Designing a minibinder against a DUF4411 family protein

The target is a DUF4411 family protein from Lactobacillaceae: MSNLNSHARYVIDSNSFIEPFKRYYSMEHFPSYWEWMKQYLIDNSSEIVVPEVVFNELKNSKDKLATWISAYVEPVVFKEYGNDPAYFVEYGKIMNYLQDCGFYQRPAIDNWSQDWKADPKLIAIAAAYNLKIITFEQPAGHLDRRNPMKKEPKIPDIADYMGVSCVSLFQVEDELKLLI

The starting binder has 71 residues: SSLGEGLTPAERRRKIERRKEAIKEAEIMVERGKKNAAEYKDEKKKAQYLKRVAKFEKIADKFRKELAELQ

Backbone model:
């Protein structure tokens, strides 16, 4: 049984914090964006889930984003997937698909199999708990077994196989009615 | 408190089936990982695969213990 709250709708990747921090909503000029973000991470509407693997990627920077993440997100980080058999079933399905589908060269599969790699864990969490993935990643385009990719898999391509929806941060802003 | 304490019969059955399925997936990961490790000559890559195999062996053992507690 997951300790995930009943309002959870999304699981968020690291770049969906990094890109707004660096490019769209600097904390100096857009503090209201970060207050809006807090509402959906830690308040009663807690619709956006930050898994431990994403939190760990973000907290180690020496920037204002790492400070913000540690101050506000740490108490609500989702960790319990690591003890949940449902998560491991979905993770196993992803790894089996990568080896069986024929779209990827072995070094690309090896890279995704690394213990520190967030991408397959994010998809497994989304599949196990019926969440959408917030990501800026785009599908690789033309997958071809006769010319398997040297580059690592893209989240949307593997999420599609797993029946998991991906949405951009901007789509989430529309869905959760951002007004800043 | 104990993993099985306070469960309805339906909840207990669900927890049992989830652990059986997770053990099966972990065992597949172990077997594929061992095969992949055997195919590499590079000792560093071989060791990386065997480290992942050991992790999934521990995960399977954890769920086997929980399964025994539920049964």
């Amino acid at each position: 049984m997951s300790n995930l709250n009943s309002h959870a709708r999304y699981v968020i990747d690291s770049n969906s914090f990094i890109e707004p921090f660096k490019r769209y909503y600097s904390m100096e000029h857009f503090p209201s964006y970060w207050e809006w973000m807090k509402q959906y991470l830690i308040d009663n509407s807690s619709e956006i889930v930050v898994p431990e693997v994403v939190f760990n990627e973000l907290k180690n920077s020496k920037d204002k984003l790492a400070t913000w993440i540690s101050a506000y997100v740490e108490p609500v980080v989702f960790k319990e997937y690591g003890n949940d058999p449902a998560y491991f079933v979905e993770y196993g399905k992803i790894m089996n698909y990568l080896q069986d589908c024929g779209f990827y060269q072995r070094p690309a599969i090896d890279n995704w199999s690394q213990d520190w790699k967030a991408d397959p864990k994010l998809i497994a969490i989304a599949a196990a708990y019926n969440l959408k993935i917030i990501t800026f990643e785009q599908p690789a385009g033309h997958l071809d077994r006769r010319n398997p990719m040297k580059k690592e898999p893209k989240i949307p391509d593997i999420a599609d196989y797993m029946g998991v929806s991906c949405v951009s941060l901007f789509q989430v802003e529309d869905e959760l009615k951002l007004l800043i | 408190s104990s993993l099985g304490e306070g469960l309805t019969p339906a909840e207990r059955r669900r927890k049992i089936e989830r652990r059986k399925e997770a053990i099966k997936e972990a065992e597949i990961m172990v077997e594929r990982g061992k095969k992949n490790a055997a195919e590499y000559k590079d000792e560093k890559k071989k060791a990386q695969y065997l480290k992942r195999v050991a992790k999934f062996e521990k995960i399977a053992d954890k769920f086997r213990k929980e399964l025994a507690e539920l049964q």

Two binder helices lie against a mostly helical site on the target, running from nonpolar P85, F88, Y91 and M95 to polar N96, D100, R106 and D110. Below, residues numbered above 71 belong to the target, and all mutations are in the binder. The structures and binding outcomes are computed predictions, with no measurements behind them. The starting design is the first lead.

Problem 1. R18L and I59Y replace residues resting on target P85 and F88, respectively. Does this mutant improve on the current lead?

Solution. No, predicted binding is on a par, and the lead stands. L18 touches A86 as well as P85, and Y59 stays on F88. Both nonpolar contacts seem to tolerate the exchange.

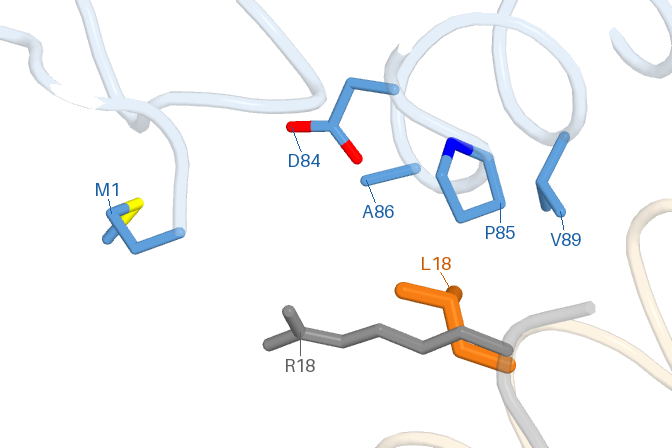
R18L is shown near target P85, A86 and V89, with the old side chain gray, the new one orange and target residues blue. Throughout, dashed lines are the polar contacts of just the one model drawn; the text follows the consensus of the predictions, so the two can differ.

Problem 2. True or false: R18T, which shortens the arginine lying on target P85, changes binding very little.

Solution. False; predicted binding improves, and this mutant becomes the current lead. T18 touches P85 and A86. A compact, uncharged side chain may suit these small residues, though leucine makes the same contacts, so contacts alone do not explain the gain.

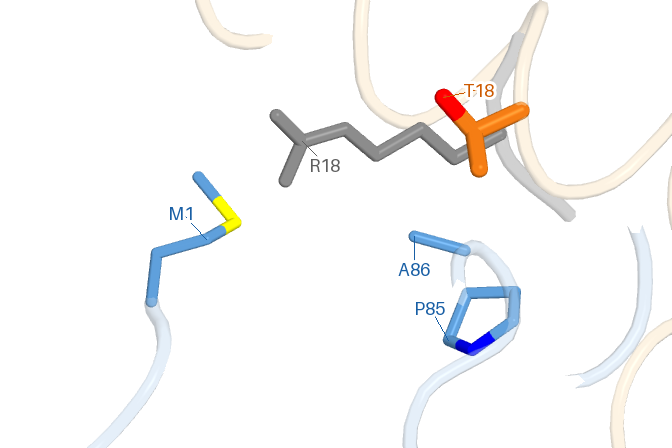
R18T is shown beside target P85 and A86.

Problem 3. E25G removes a side chain that touches target G92 and hydrogen-bonds to N96, while R52Q replaces one bonded to the S113 backbone. Does the pair favour binding or disfavour it?

Solution. Neither, the prediction suggests, and the pair is dropped. G25 only grazes F88 and G92, and Q52 rests on D115. Binder R32 trades its links to N96 and D100 for D110 and S113, perhaps offsetting the losses.

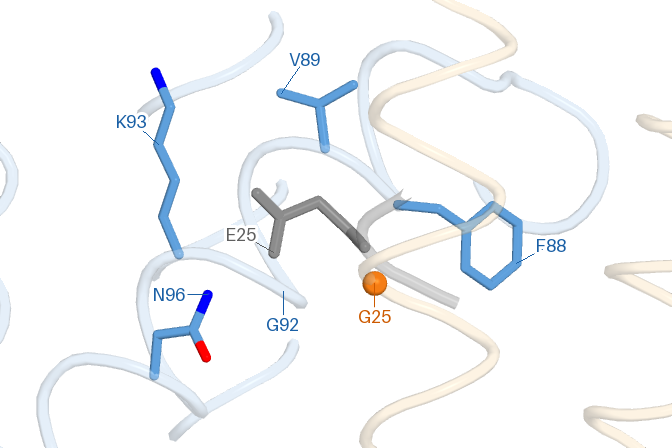
E25G is shown with target F88, G92 and N96.

Problem 4. Binder R32, in the first helix, hydrogen-bonds to target N96 and forms a salt bridge with D100. Does R32H reduce affinity?

Solution. No, it raises predicted affinity and joins the current lead. H32 hydrogen-bonds to N96 and D100 and lies against N96 and Q99. Binder E25 and I28 add contacts with N96, although Y40 loses its bond to D110. The shorter side chain probably lets the helix settle more snugly.

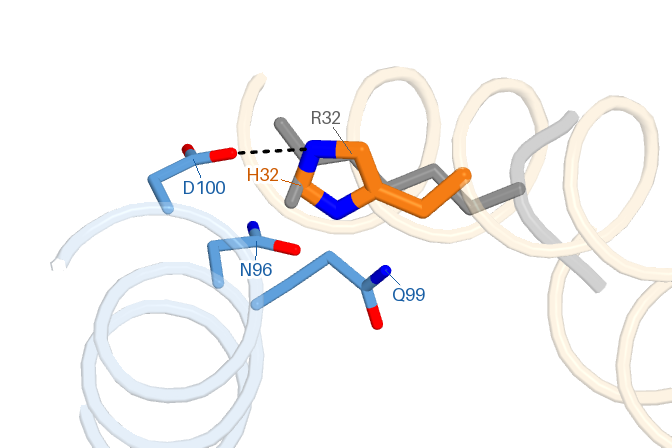
R32H is shown with target N96, Q99 and D100.

Problem 5. E25S replaces a glutamate touching target G92 and K93 and bonded to N96, and I28L alters another contact with N96. Is binding better than in the current lead?

Solution. No, modelled binding declines, and neither mutation is kept. S25 bonds to the backbone of F88 and G92, L28 scarcely reaches N96, and binder H32 loses its hydrogen bonds. A looser fit around N96 may be responsible, but neither mutation can be singled out.

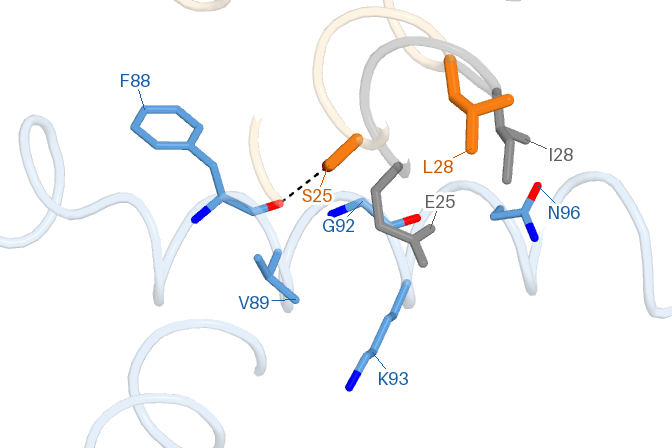
E25S and I28L are shown with target F88, G92, K93 and N96.

Problem 6. Binder N36 hydrogen-bonds to target Q99 and R106 and leans on R106. True or false: N36H makes little difference to binding.

Solution. False; predicted binding deteriorates sharply, so N36 stays. H36 keeps the same partners, but binder E25 and H32 each lose a hydrogen bond to N96. The bulkier ring may displace the first helix.

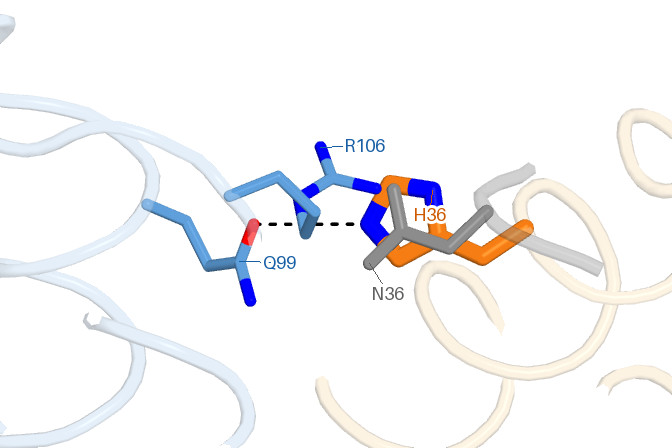
N36H is shown beside target Q99 and R106.

Problem 7. Binder K15, in the first helix, has no lasting contact with the target. Does K15S help binding or hinder it?

Solution. Neither, by the prediction, and the current lead is unchanged. S15 also lacks a steady partner, which likely explains the indifference.

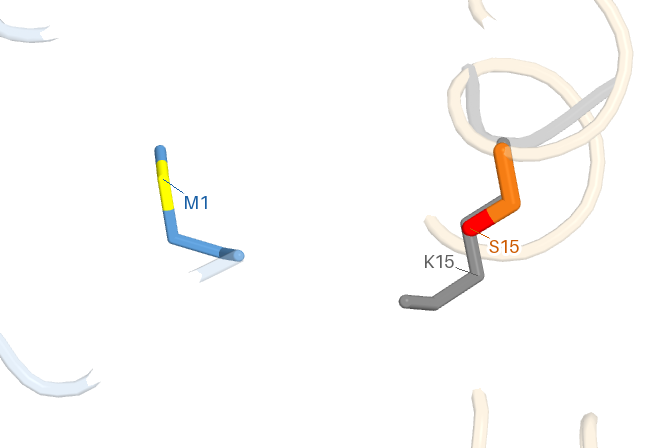
K15S is shown with target M1.

Problem 8. T18R replaces the threonine on target P85 and A86, and N36H the asparagine bonded to Q99 and R106. Does the pair reduce affinity?

Solution. Yes, computed affinity falls greatly, and the mutant is discarded. R18 touches only P85, H36 holds R106 but not Q99, and binder I28 leaves N96. Both mutations probably contribute, since each residue fares worse in a separate comparison.

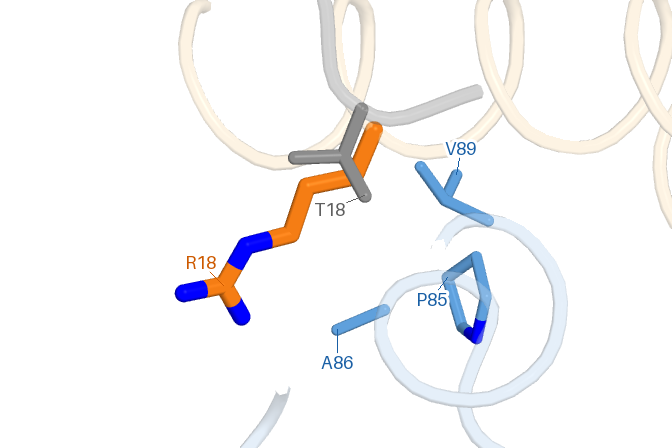
T18R is shown with target P85, A86 and V89.

Problem 9. N36E puts a negative charge where asparagine bonds to target Q99 and R106. Does binding improve over the current lead?

Solution. No, predicted binding declines steeply, and the lead stands. E36 forms a salt bridge with R106 but lacks the Q99 bond, while binder E25 loses contact with K93 and M29 with Y91. Like histidine, glutamate may be too large here, despite its complementary charge.

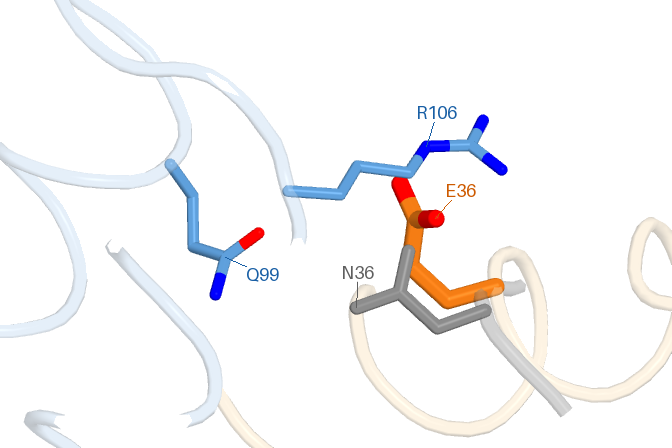
N36E is shown beside target Q99 and R106.

Problem 10. Binder E25 lies on target G92 and K93 and bonds to N96. True or false: reversing its charge with E25R hardly affects binding.

Solution. False; modelled binding worsens, so E25 stays. R25 still touches G92 and K93 but makes no bond to N96, and binder H32 loses its hold on N96 and D100. A long, positive side chain beside K93 plausibly unsettles this region.

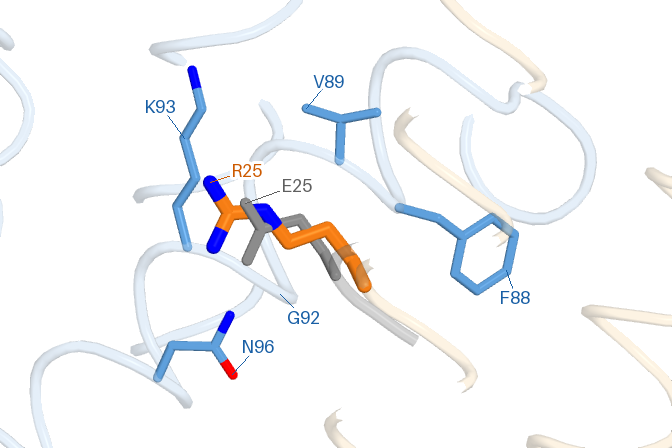
E25R is shown with target G92, K93 and N96.

Problem 11. A26I enlarges a first-helix residue with no steady target contact, and Y40E replaces a loop tyrosine resting on target R106. Does the pair favour binding or disfavour it?

Solution. It favours predicted binding, and both mutations enter the current lead. I26 brushes F88, and E40 has no steady partner. Binder F56 gains contact with F88 and the M29 backbone bonds to N96, while N36 loses its Q99 bond. Tighter packing around F88 or general attraction between E40 and R106 could help, but neither mutation is tested alone.

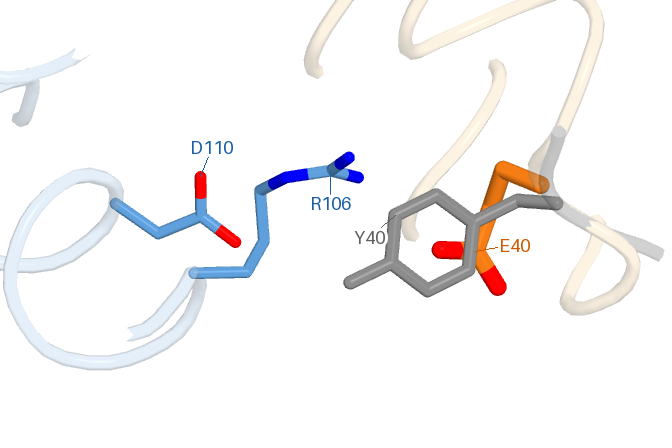
Y40E is shown with target R106 and D110.

Problem 12. R19L replaces an arginine lying on target P85, and K62N a lysine that just reaches N83. Do they lower affinity?

Solution. No, expected affinity stays about the same, and neither is kept. L19 remains on P85, and N62 has no lasting contact. The light touch on N83 seems to matter little.

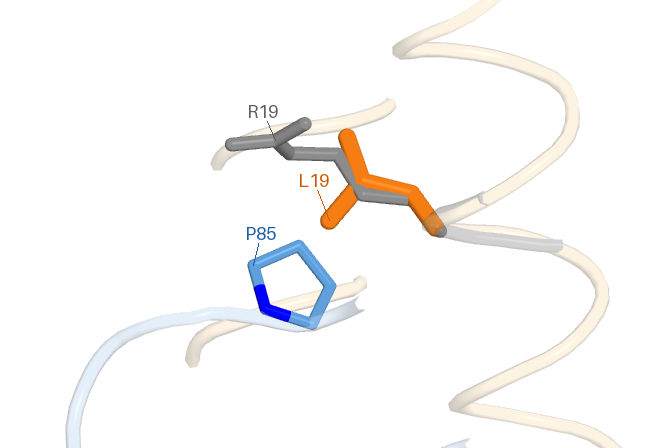
R19L is shown beside target P85.

Problem 13. Binder H32 sits against target N96 and Q99 and bonds to D100. Does H32N improve on the current lead?

Solution. No, predicted binding is comparable, and H32 stays. N32 keeps only the Q99 contact, suggesting that a compact polar residue matters more here than the D100 bond.

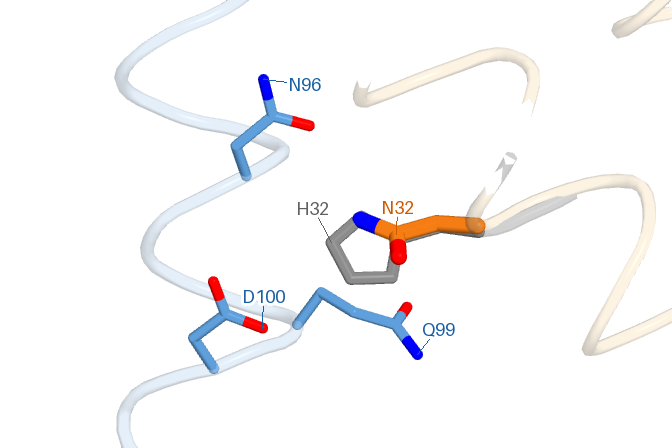
H32N is shown with target N96, Q99 and D100.

Problem 14. Binder R52, in the second helix, hydrogen-bonds to target Y91 and the S113 backbone. True or false: R52E changes binding very little.

Solution. True, as modelled, and the current lead stands. E52 loses those bonds and sits near the similarly charged D115. The contacts do not explain why this is tolerated.

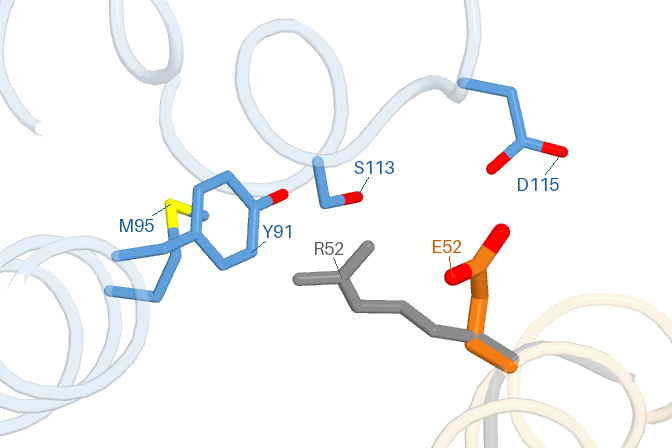
R52E is shown with target Y91, S113 and D115.

Problem 15. R19L, now alone, replaces the arginine on target P85. Does it favour binding or disfavour it?

Solution. Neither, according to the prediction, so R19 stays. Leucine also rests on P85, which probably needs only a hydrocarbon surface that either side chain can supply.

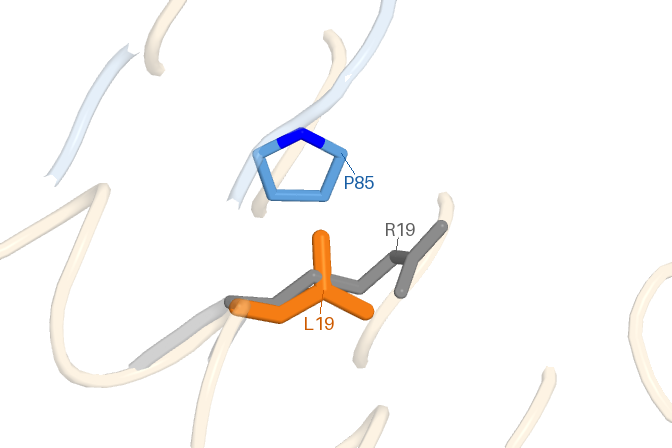
R19L is shown next to target P85.

The best design carries R18T, A26I, R32H and Y40E and is predicted to bind far better than the start, with a confidently modelled interface: SSLGEGLTPAERRRKIETRKEAIKEIEIMVEHGKKNAAEEKDEKKKAQYLKRVAKFEKIADKFRKELAELQ

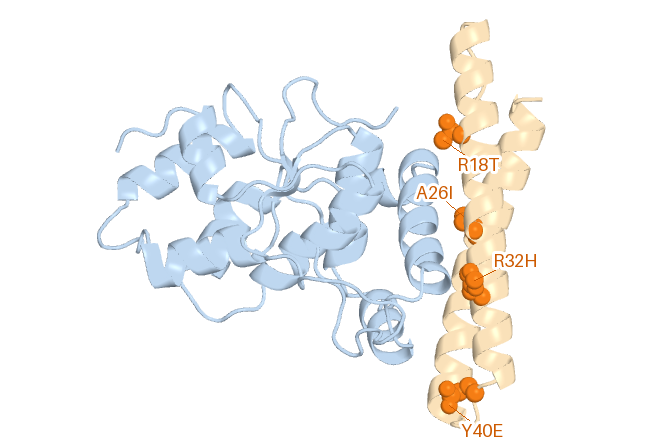
The final complex is shown with the target pale blue, the binder pale orange and side chains that differ from the start as orange spheres.

The predictions favour a binder whose first helix fits closely along the target: threonine at 18 against P85 and A86, glutamate at 25 beside K93 and N96, a compact polar histidine or asparagine at 32 near Q99, and asparagine at 36 against R106. Isoleucine at 26 and glutamate at 40 are favoured as a pair. In the best model, binder M29, F56, I59 and F63 cover the nonpolar patch around F88 and Y91, while E39, Y49 and K55 meet R106, D110 and D115, though none of these binder positions is tested alone.

Binder positions 15, 19, 52 and 62 tolerate the replacements tried. The predictions argue against arginine at 18, 25 or 32, against E25S together with I28L, and most strongly against histidine or glutamate at 36, where even a new salt bridge does not make up for losing asparagine.